Interviewer: What surface of the target does this antibody Fv cover?

Designer: A helical face of a Streptococcus protein annotated as a Bacillus transposase protein, possibly just one domain of it. Charged and polar side chains lie among small hydrophobic patches. All the structures and binding effects we discuss are computed, with no experimental measurement behind them.

Interviewer: The target sequence is: MGVTYSAAESKALIQAMTNNIQIANEITDRLSSGCDHLIASLDSGELQGAAYTAGKGLFTAIIIPSIKKLQAAIDAIQVELTTYSKGRCSDFQIRNPGS

The starting antibody is: VH: QVQLVQSGAEVVKPGASVKVSCKASGYTFTYDDIHWVRQAPGQGLEWIGSIDPFDGDANYAQKFQGRATLTVDTSISTAYMELSRLRSDDTAVYYCTRTAEFGPIREGVWGKGTTVTVSS VL: DIVMTQTPLSLSVTPGQPASISCKSSQSKLYVNSDRRFSWYLQKPGQSPQSLIYKGSHRYSGVPDRFSGSGSGTDFTLKISRVEAEDVGVYYCGQDFATLLTFGSGTKVEIK

In silico complex, binder last:
């Protein structure tokens, strides 16, 4: 089965996943920038009392750790995609040795 | 002011273990990872691993997997690096550092280093 | 394993002149946004390293604006617009990706 559609379909899938990773990285960057802005607001005294305590607690315990885990997960997905891409190249070279 | 204060120099025998501490102050300890880096005499920087102080999740360079152990004690804002089965080529200065991943002011701080000498 | 190749290995600069240090990652060119994972460090003689640049181009707090980082794909550059005597030391690049940090071999910068 040396069908060009197999190679073309694999390339299209890889490209689509690459685009999704780029979008995920952009979202993560926006979240990190939002964290910097919110930390600056908390330190400026704009929030007070219960709002300050709730905001800081949410930040420390939930938001920041979640962003760190998301960043790691995106990297892991990208590693898997690269491994898949290399595996597909090797398969096509073995089956179609003509270049 | 952000500081990382490391434990003092160690002289140990081959086959032994060493545990280096890194006490952080001046920032929220759980925001940023702590990285451990060593430098053998006359050589460049070599990454050992990193740890997230929030949950203790650690990552290691392949060379150190199974020999290095990274831990934290968040109650005293302190990170630890333990290296086992020491060899003479483990003689180096060991640094801790933070990368300052959050906040509007980013201070990338390094400890002053802990000299570990492996000698018979 | 990623290899970070720095050039030049050493650099002798007249005070007040610009300097440029290159770093090339062996990471796959399929990795997107690798420029965001790049960092620069300076180790002055007899001192601990100090952090200069994170995320490819952002200066850490307290780093003079004569230092700038740039690059794309797997090729990255640190520029010093006007070298001063205090800038002497060994410069390292680093890349933090997929929970691994890899350092370059270093570039020694001296004043002539």
């Amino acid at each position: 089965m040396g069908v060009t559609y197999s190679a073309a379909e694999s390339k299209a899938l890889i490209q689509a996943m690459t685009n999704n990773i780029q979008i995920a990285n952009e979202i993560t960057d926006r979240l990190s920038s939002g964290c910097d802005h919110l930390i600056a607001s908390l330190d400026s005294g704009e929030l007070q009392g219960a709002a300050y305590t709730a905001g800081k607690g949410l930040f420390t315990a939930i938001i920041i750790p979640s962003i760190k885990k998301l960043q790691a997960a995106i990297d892991a997905i990208q590693v898997e995609l690269t491994t898949y891409s290399k595996g597909r190249c090797s398969d096509f070279q073995i089956r179609n040795p003509g270049s | 002011q952000v500081q990382l204060v490391q434990s003092g120099a160690e002289v140990v025998k081959p086959g032994a273990s060493v545990k280096v501490s890194c006490k952080a102050s001046g920032y929220t300890f759980t925001y940023d990872d702590i990285h451990w880096v060593r430098q053998a005499p006359g050589q460049g920087l070599e990454w050992i691993g990193s740890i997230d102080p929030f949950d203790g999740d650690a990552n290691y360079a392949q060379k150190f997997q199974g020999r290095a152990t990274l831990t934290v004690d968040t109650s005293i804002s302190t990170a630890y690096m333990e290296l086992s089965r020491l060899r003479s080529d483990d003689t180096a200065v060991y640094y801790c550092t933070r990368t300052a991943e959050f906040g509007p002011i980013r201070e990338g701080v390094w400890g002053k280093g802990t000299t570990v000498t492996v000698s018979s | 394993d990623i290899v970070m190749t720095q050039t030049p290995l050493s650099l002798s600069v007249t005070p007040g002149q610009p300097a440029s240090i290159s770093c090339k990652s062996s990471q796959s060119k399929l990795y997107v946004n690798s420029d965001r994972r790049f960092s620069w460090y300076l180790q002055k003689p007899g001192q601990s390293p100090q952090s200069l640049i994170y995320k490819g181009s952002h200066r850490y707090s307290g780093v003079p604006d004569r230092f700038s980082g740039s690059g794309s794909g797997t090729d990255f550059t640190l520029k010093i617009s006007r070298v001063e005597a205090e800038d002497v030391g060994v410069y390292y690049c680093g890349q933090d990706f997929a929970t691994l940090l890899t350092f370059g071999s270093g570039t020694k910068v001296e004043i002539k």

How do we tell their residues apart?

Designer: Antibody residues carry HC for heavy chain or LC for light chain, and unlabelled residues belong to the target. Numbering is sequential along each chain, rather than following an antibody scheme.

Interviewer: What happens to binding in the LC Asn33Arg/Ala98Ser candidate?

Designer: It likely goes down. LC Asn33, in CDR-L1, hydrogen-bonds to Asn25, and the backbone of LC Ala98, in CDR-L3, bonds to Asp75. Arginine may be too long for that short polar contact, but the candidate cannot be placed reliably on the target, so the cause is uncertain. We keep the starting design.

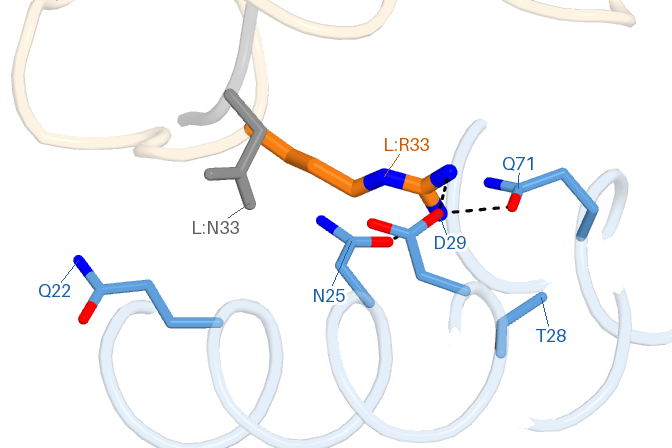
LC Asn33Arg near target Gln22, Asn25 and Asp29, with the old side chain gray, the new one orange and target residues blue. Dashes in these pictures mark polar contacts in a single prediction; the discussion ignores those that don't recur across predictions.

Interviewer: Does HC Arg106Tyr with LC Val32Ser favour binding or disfavour it?

Designer: The prediction strongly disfavours it. HC Arg106, in CDR-H3, forms a salt bridge with Asp36, while LC Val32 nestles against Thr18, Ile21 and Gln22. The substitutions remove a positive charge and a hydrophobic surface together, and no trustworthy complex emerges.

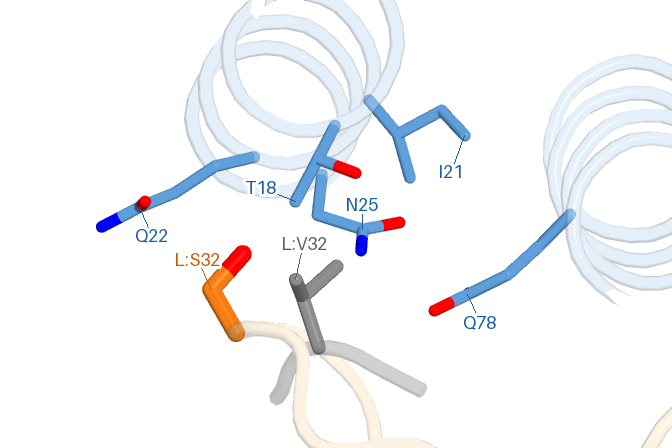
LC Val32Ser, laid onto the earlier design's pose, near target Thr18, Ile21 and Gln22.

Interviewer: If the best design so far acquires HC Phe54His/Phe102Tyr, which way does binding move?

Designer: Upward, most likely, and both substitutions carry forward. HC His54, in CDR-H2, still rests against Ala61 and Pro65, and HC Tyr102, in CDR-H3, against Ile64, Ile67 and Lys68. Each keeps a ring while adding polarity, which may suit partly exposed sites. The unchanged contacts don't explain the gain or show which substitution supplies it.

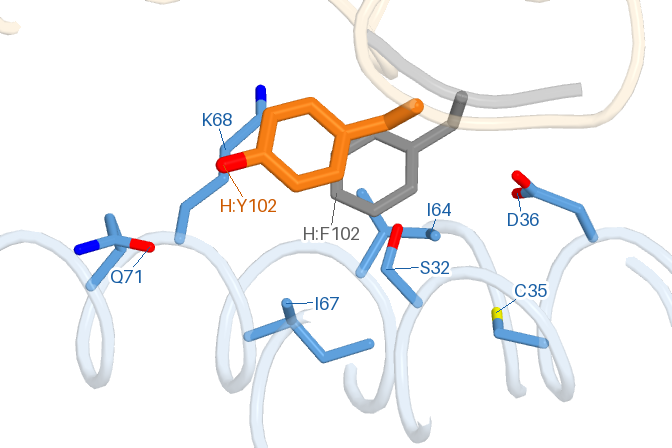
HC Phe102Tyr near target Ile64, Ile67 and Lys68.

Interviewer: Should HC Pro104Lys with LC Arg37Phe go into affinity maturation?

Designer: No, it is predicted to undermine binding badly. HC Pro104 lies against Ile39 and Ala40, and LC Arg37 makes a salt bridge with Asp75. Lysine puts a flexible, charged chain on a hydrophobic patch, and phenylalanine offers the aspartate no polar partner. Either could matter, but the new arrangement is unresolved.

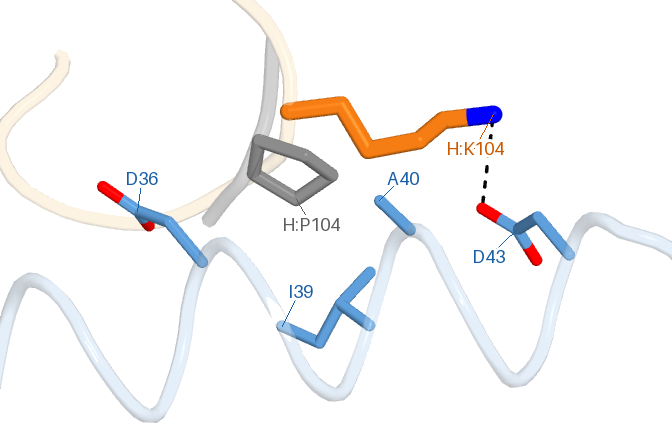
HC Pro104Lys near target Asp36, Ile39 and Ala40.

Interviewer: Briefly, how does LC Tyr31His/Phe97Arg change binding?

Designer: It leaves predicted binding about as is, so we don't adopt it. LC Tyr31 covers Gln78, Val79 and Thr82, whereas histidine reaches only Gln78. LC Phe97 lies against Asp75 and Gln78, whereas arginine shifts to Thr82. LC Ala98 loses its backbone bond to Asp75, but LC Arg36 gains a hydrogen bond to Gln71, so the changes may offset one another.

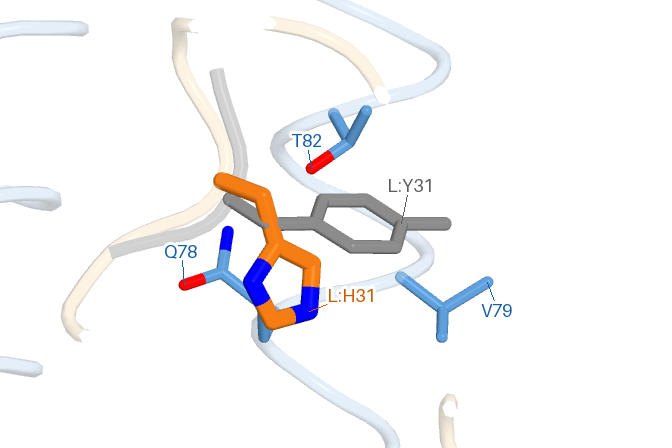
LC Tyr31His near target Gln78, Val79 and Thr82.

Interviewer: Is the HC His54Tyr/Tyr102Gln version a better binder than the best design so far?

Designer: No, it is predicted to be much poorer, with no dependable binding geometry. Tyrosine puts a larger ring beside Ala61 and Pro65, and glutamine brings a polar amide to Ile64 and Ile67. Crowding or lost hydrophobic contact could each be responsible.

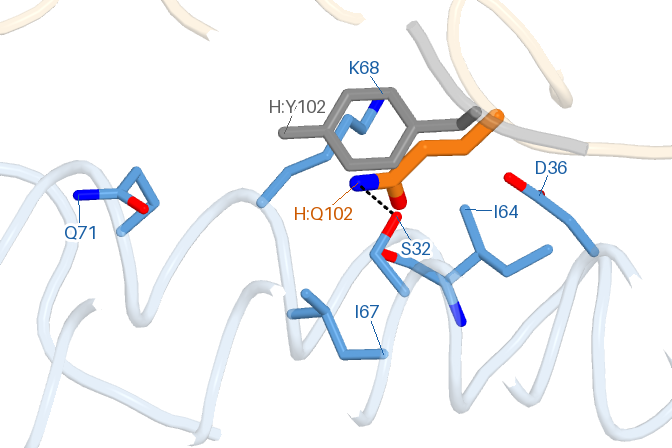
HC Tyr102Gln near target Ile64, Ile67 and Lys68.

Interviewer: What happens to binding with HC Tyr102Ala alone?

Designer: It likely falls. Alanine keeps contact with Lys68 but no longer reaches Ile64 or Ile67. HC Tyr31 also loses Ile39 and Ile64, and HC Thr30 loses its backbone bond to Lys68. A new salt bridge from HC Asp33 to Lys68 apparently cannot compensate. I infer that bulk at HC 102 supports the surrounding contacts too.

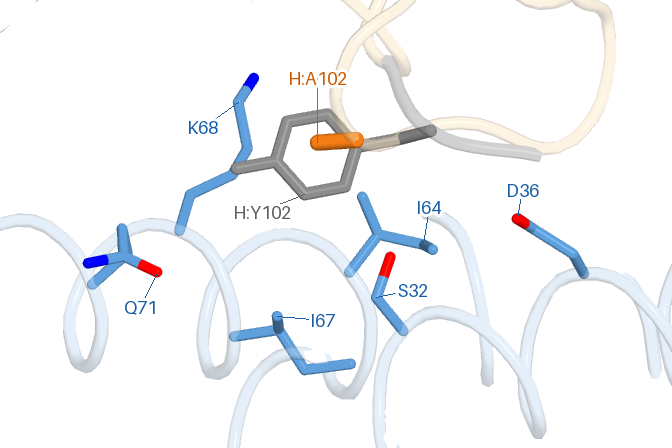
HC Tyr102Ala near target Ile64, Ile67 and Lys68.

Interviewer: Is binding favoured or disfavoured by HC Arg106Gln with LC Val32Arg?

Designer: Heavily disfavoured, by prediction. Glutamine cannot reproduce the salt bridge to Asp36, and arginine is long and charged where valine fits compactly among Thr18, Ile21, Gln22 and Gln78. The complex is too uncertain to separate those explanations.

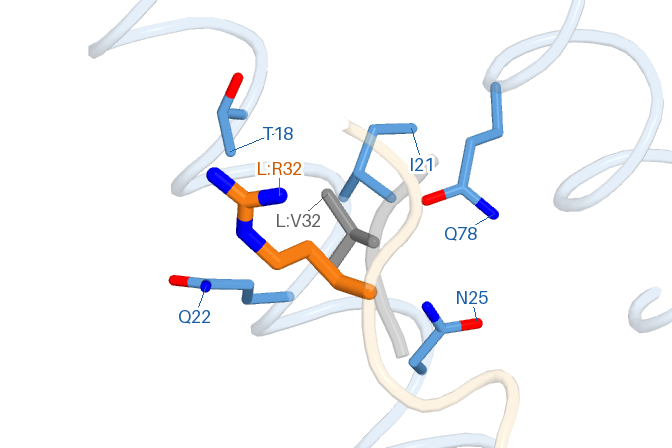
LC Val32Arg near target Thr18, Ile21, Gln22 and Gln78.

Interviewer: Suppose the best design so far takes HC Pro104Leu with LC Arg37Ile. Where does binding go?

Designer: Sharply downward, most likely, and no clear placement is found. Leucine is hydrophobic enough for Ile39 and Ala40, but lacks proline's ring, which may hold CDR-H3 in shape. Isoleucine also removes the charge facing Asp75, so we can't single out the proline.

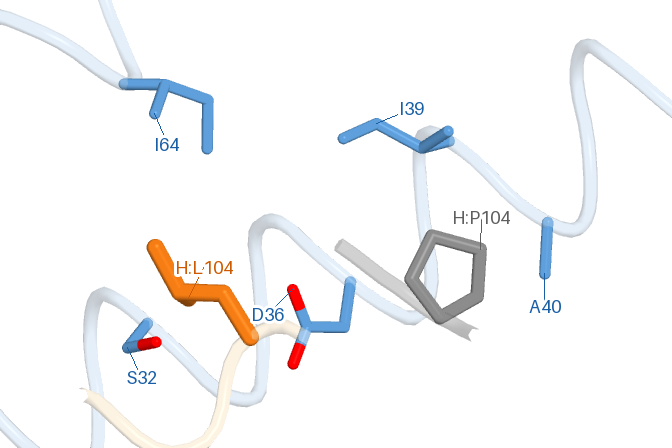
HC Pro104Leu, laid onto the earlier design's pose, near target Ile39 and Ala40.

Interviewer: Does LC Leu30Ser/Asn33Ser belong in the maturation round?

Designer: No, it seems to weaken predicted binding. LC Leu30 only grazes Gln78, Thr82 and Ser85, and its replacement just brushes Thr18. LC Ser33 gives up the hydrogen bond to Asn25 for a glancing contact with Gln78, which LC Val32 no longer rests against. Despite some new contacts, including LC Tyr31 with Leu81, this suggests a less well seated CDR-L1.

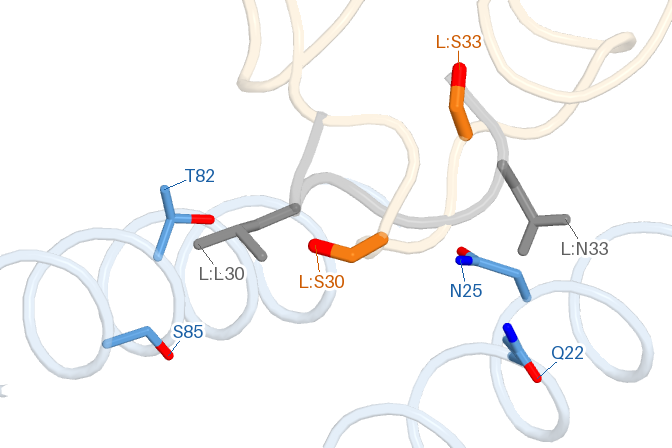
LC Leu30Ser/Asn33Ser near target Gln22, Asn25, Thr82 and Ser85.

Interviewer: What does HC Arg106Lys do to binding?

Designer: It boosts predicted binding and joins the best design so far. Lysine keeps the salt bridge to Asp36. Its smaller charged tip might fit more easily, though the contacts reveal no reason for the advantage.

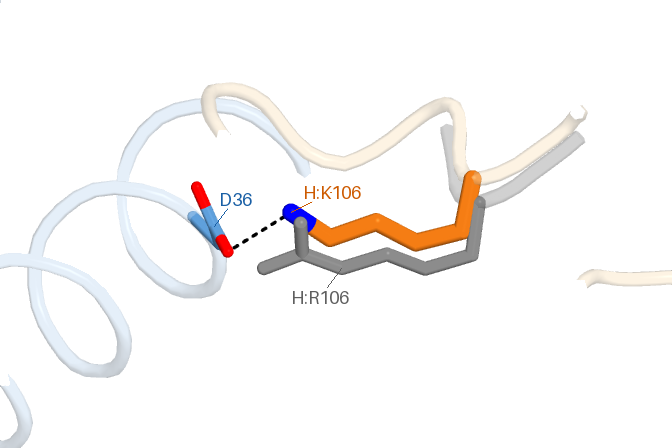
HC Arg106Lys beside target Asp36.

Interviewer: Would LC Arg37Tyr/Thr99Gly make a better binder than the best design so far?

Designer: Yes, it is predicted to be better, and we keep both substitutions. LC Tyr37 replaces the salt bridge to Asp75 with a hydrogen bond and close contact, as its hydroxyl and ring allow. LC Lys29 gains contact and a backbone bond with Thr82, and HC Pro104 reaches Asp36, while LC Tyr31 loses its packing against Gln78. LC 99 has no stable target contact before or after, but glycine could contribute through loop shape.

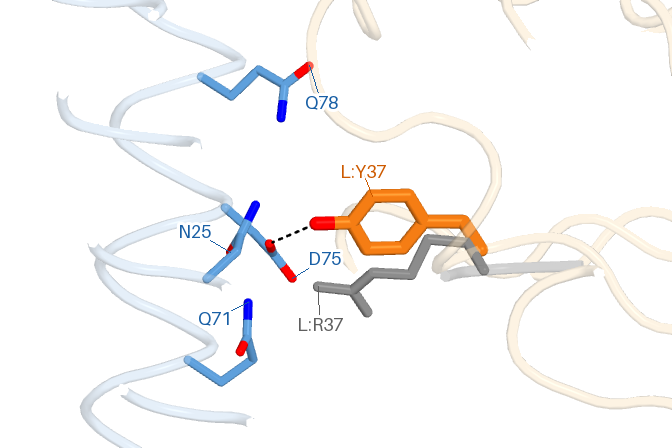
LC Arg37Tyr near target Gln71, Asp75 and Gln78.

Interviewer: What becomes of binding in the LC Lys55Leu candidate?

Designer: It likely drops a long way. LC Lys55, in CDR-L2, forms a salt bridge with Asp29, which leucine cannot do. No credible complex remains, and because this substitution stands alone, it points to that charge pair being important.

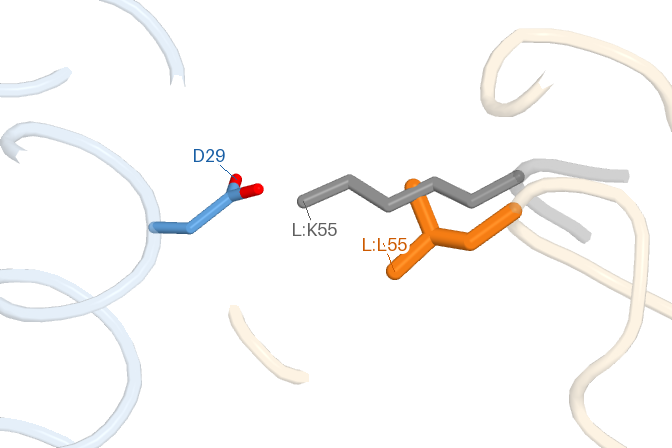
LC Lys55Leu, laid onto the earlier design's pose, near target Asp29.

Interviewer: Does LC Lys29Arg/Tyr37Phe work for binding or against it?

Designer: Against it, in the prediction. Arginine at LC 29 shifts from Thr82 to Ser85, bonding to its backbone. Phenylalanine at LC 37 lacks the hydroxyl for Asp75 and lies against Gln78 instead. LC Tyr31 loses its backbone bond to Gln78, and LC Phe97 leaves Asp75. Weaker engagement of that aspartate is one plausible cause.

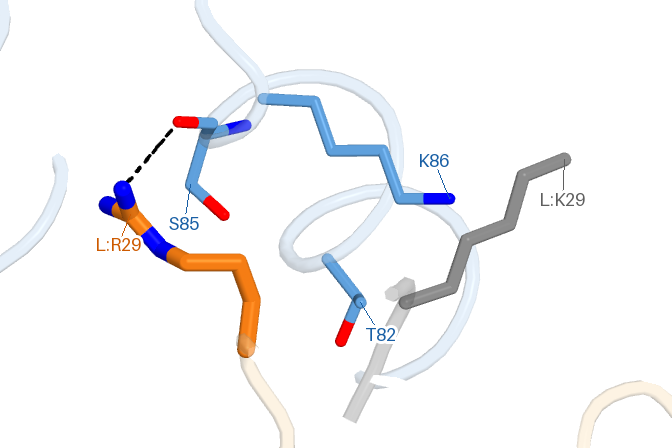
LC Lys29Arg, with the old binder laid onto the new pose, near target Thr82 and Ser85.

Interviewer: Imagine adding HC Tyr31Glu with LC Tyr37Asn. Which direction does binding take?

Designer: Steeply down, most likely. HC Tyr31, in CDR-H1, covers Ile39, Thr60 and Ile64, a largely hydrophobic patch ill suited to glutamate. Asparagine can hydrogen-bond, but may be too short to replace tyrosine at Asp75. These are inferences from the old contacts, since the new ones cannot be assigned.

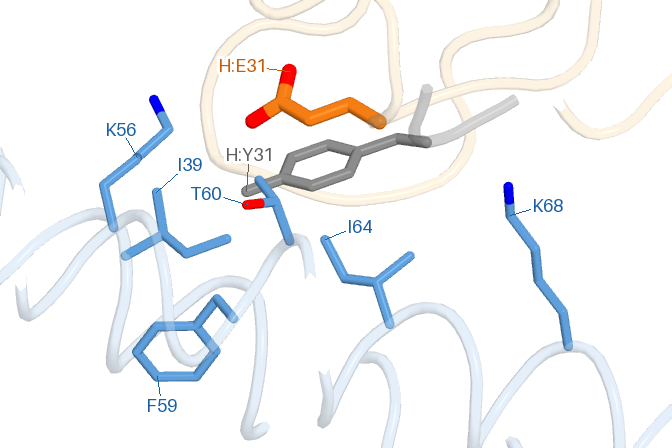
HC Tyr31Glu near target Ile39, Thr60 and Ile64.

Interviewer: Should we take HC Asp52Arg with LC Leu30Ile into maturation?

Designer: No, the expected loss of binding is large. HC Asp52 forms a salt bridge with Lys68, whereas arginine brings a like charge and hardly meets it. HC Thr30 loses its bond to Lys68 too, although HC Asp33 picks up a salt bridge there. LC Ile30 sheds only a faint contact with Gln78, so I suspect the charge reversal, without being able to isolate it.

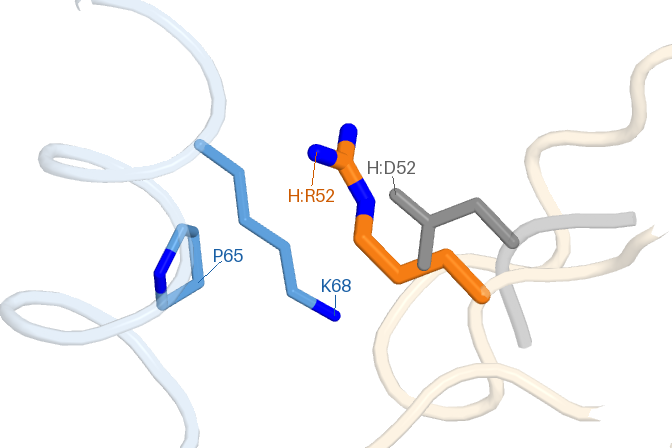
HC Asp52Arg near target Pro65 and Lys68.

Interviewer: How, in short, does LC Val32Leu/Tyr37Phe alter binding?

Designer: It erodes predicted binding. LC Leu32 retains Thr18 but loses Ile21, Gln22 and Gln78, including the backbone bond, suggesting that the longer side chain fits poorly. LC Phe37 lies against Asp75 and Gln78 but cannot hydrogen-bond. LC Arg36 gains a salt bridge to Asp75, while LC Lys29 lets go of Thr82.

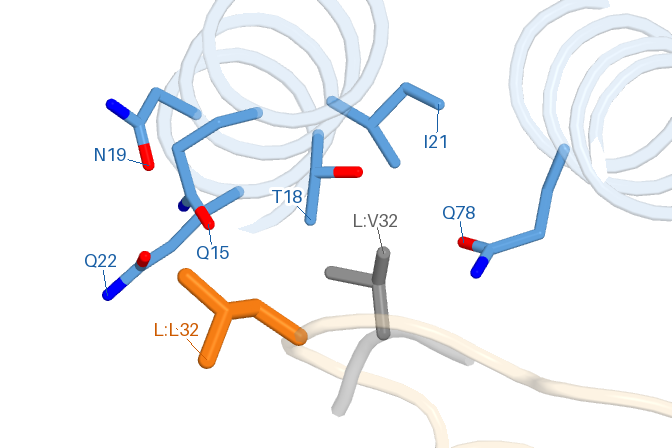
LC Val32Leu near target Thr18, Ile21, Gln22 and Gln78.

Interviewer: Is the HC Tyr102Met version a better binder than the best design so far?

Designer: No, they're predicted to be on par, so tyrosine stays. In this design it contacts Ile64 and Lys68, and methionine reaches both as well as Ile67. A sizeable hydrophobic side chain seems sufficient here, even without a ring.

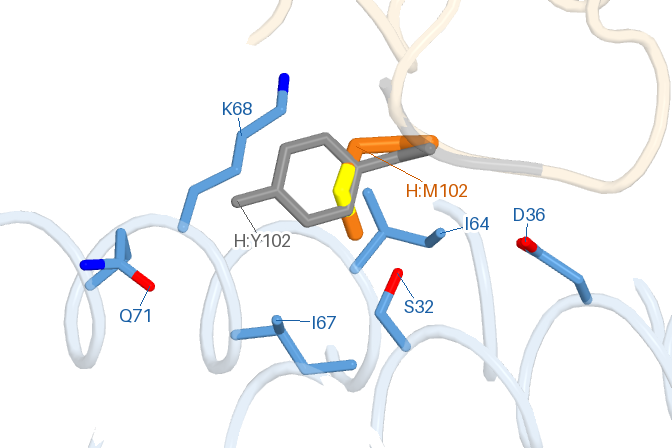
HC Tyr102Met near target Ile64, Ile67 and Lys68.

Interviewer: Which design comes out best overall?

Designer: The one with HC Phe54His/Phe102Tyr/Arg106Lys and LC Arg37Tyr/Thr99Gly. Its predicted binding is far better than the starting antibody's, with moderate confidence in the modelled interface.

Its sequence is: VH: QVQLVQSGAEVVKPGASVKVSCKASGYTFTYDDIHWVRQAPGQGLEWIGSIDPHDGDANYAQKFQGRATLTVDTSISTAYMELSRLRSDDTAVYYCTRTAEYGPIKEGVWGKGTTVTVSS VL: DIVMTQTPLSLSVTPGQPASISCKSSQSKLYVNSDRYFSWYLQKPGQSPQSLIYKGSHRYSGVPDRFSGSGSGTDFTLKISRVEAEDVGVYYCGQDFAGLLTFGSGTKVEIK

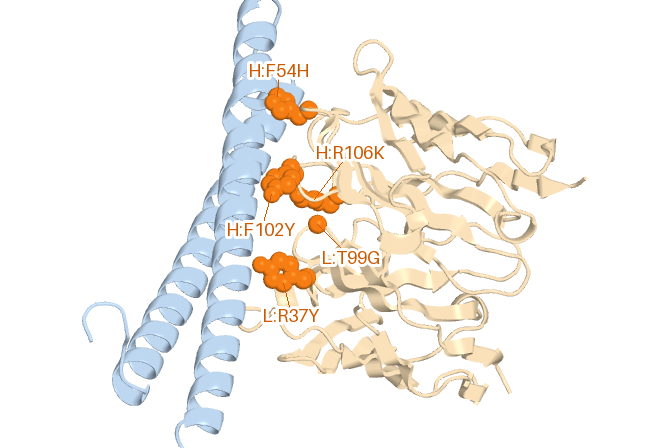
The whole final complex, with the target pale blue, the binder pale orange and side chains that differ from the start as orange spheres.

Interviewer: What does this target want from a binder?

Designer: The predictions favour complementary charges around well-fitted hydrophobic contacts. That means lysine at LC 55 for Asp29, lysine at HC 106 for Asp36, and aspartate at HC 52 for Lys68. The Ile64 patch suits a substantial side chain at HC 102, either tyrosine or methionine, alongside HC Tyr31. HC His54 covers Ala61 and Pro65, and HC Pro104 covers Ile39 and Ala40.

On the light chain, they favour compact LC Val32 against Ile21, LC Asn33 for Asn25, and LC Tyr37 to both cover and hydrogen-bond to Asp75. LC 31 and LC 97 appear more tolerant.

The clearest things to avoid are leucine at LC 55 and alanine at HC 102. Evidence from paired substitutions is less certain, but it also argues against reversing the charge at HC 52, neutralising HC 106, putting charges on the hydrophobic patches, resizing LC Val32 or stripping the hydroxyl from LC Tyr37.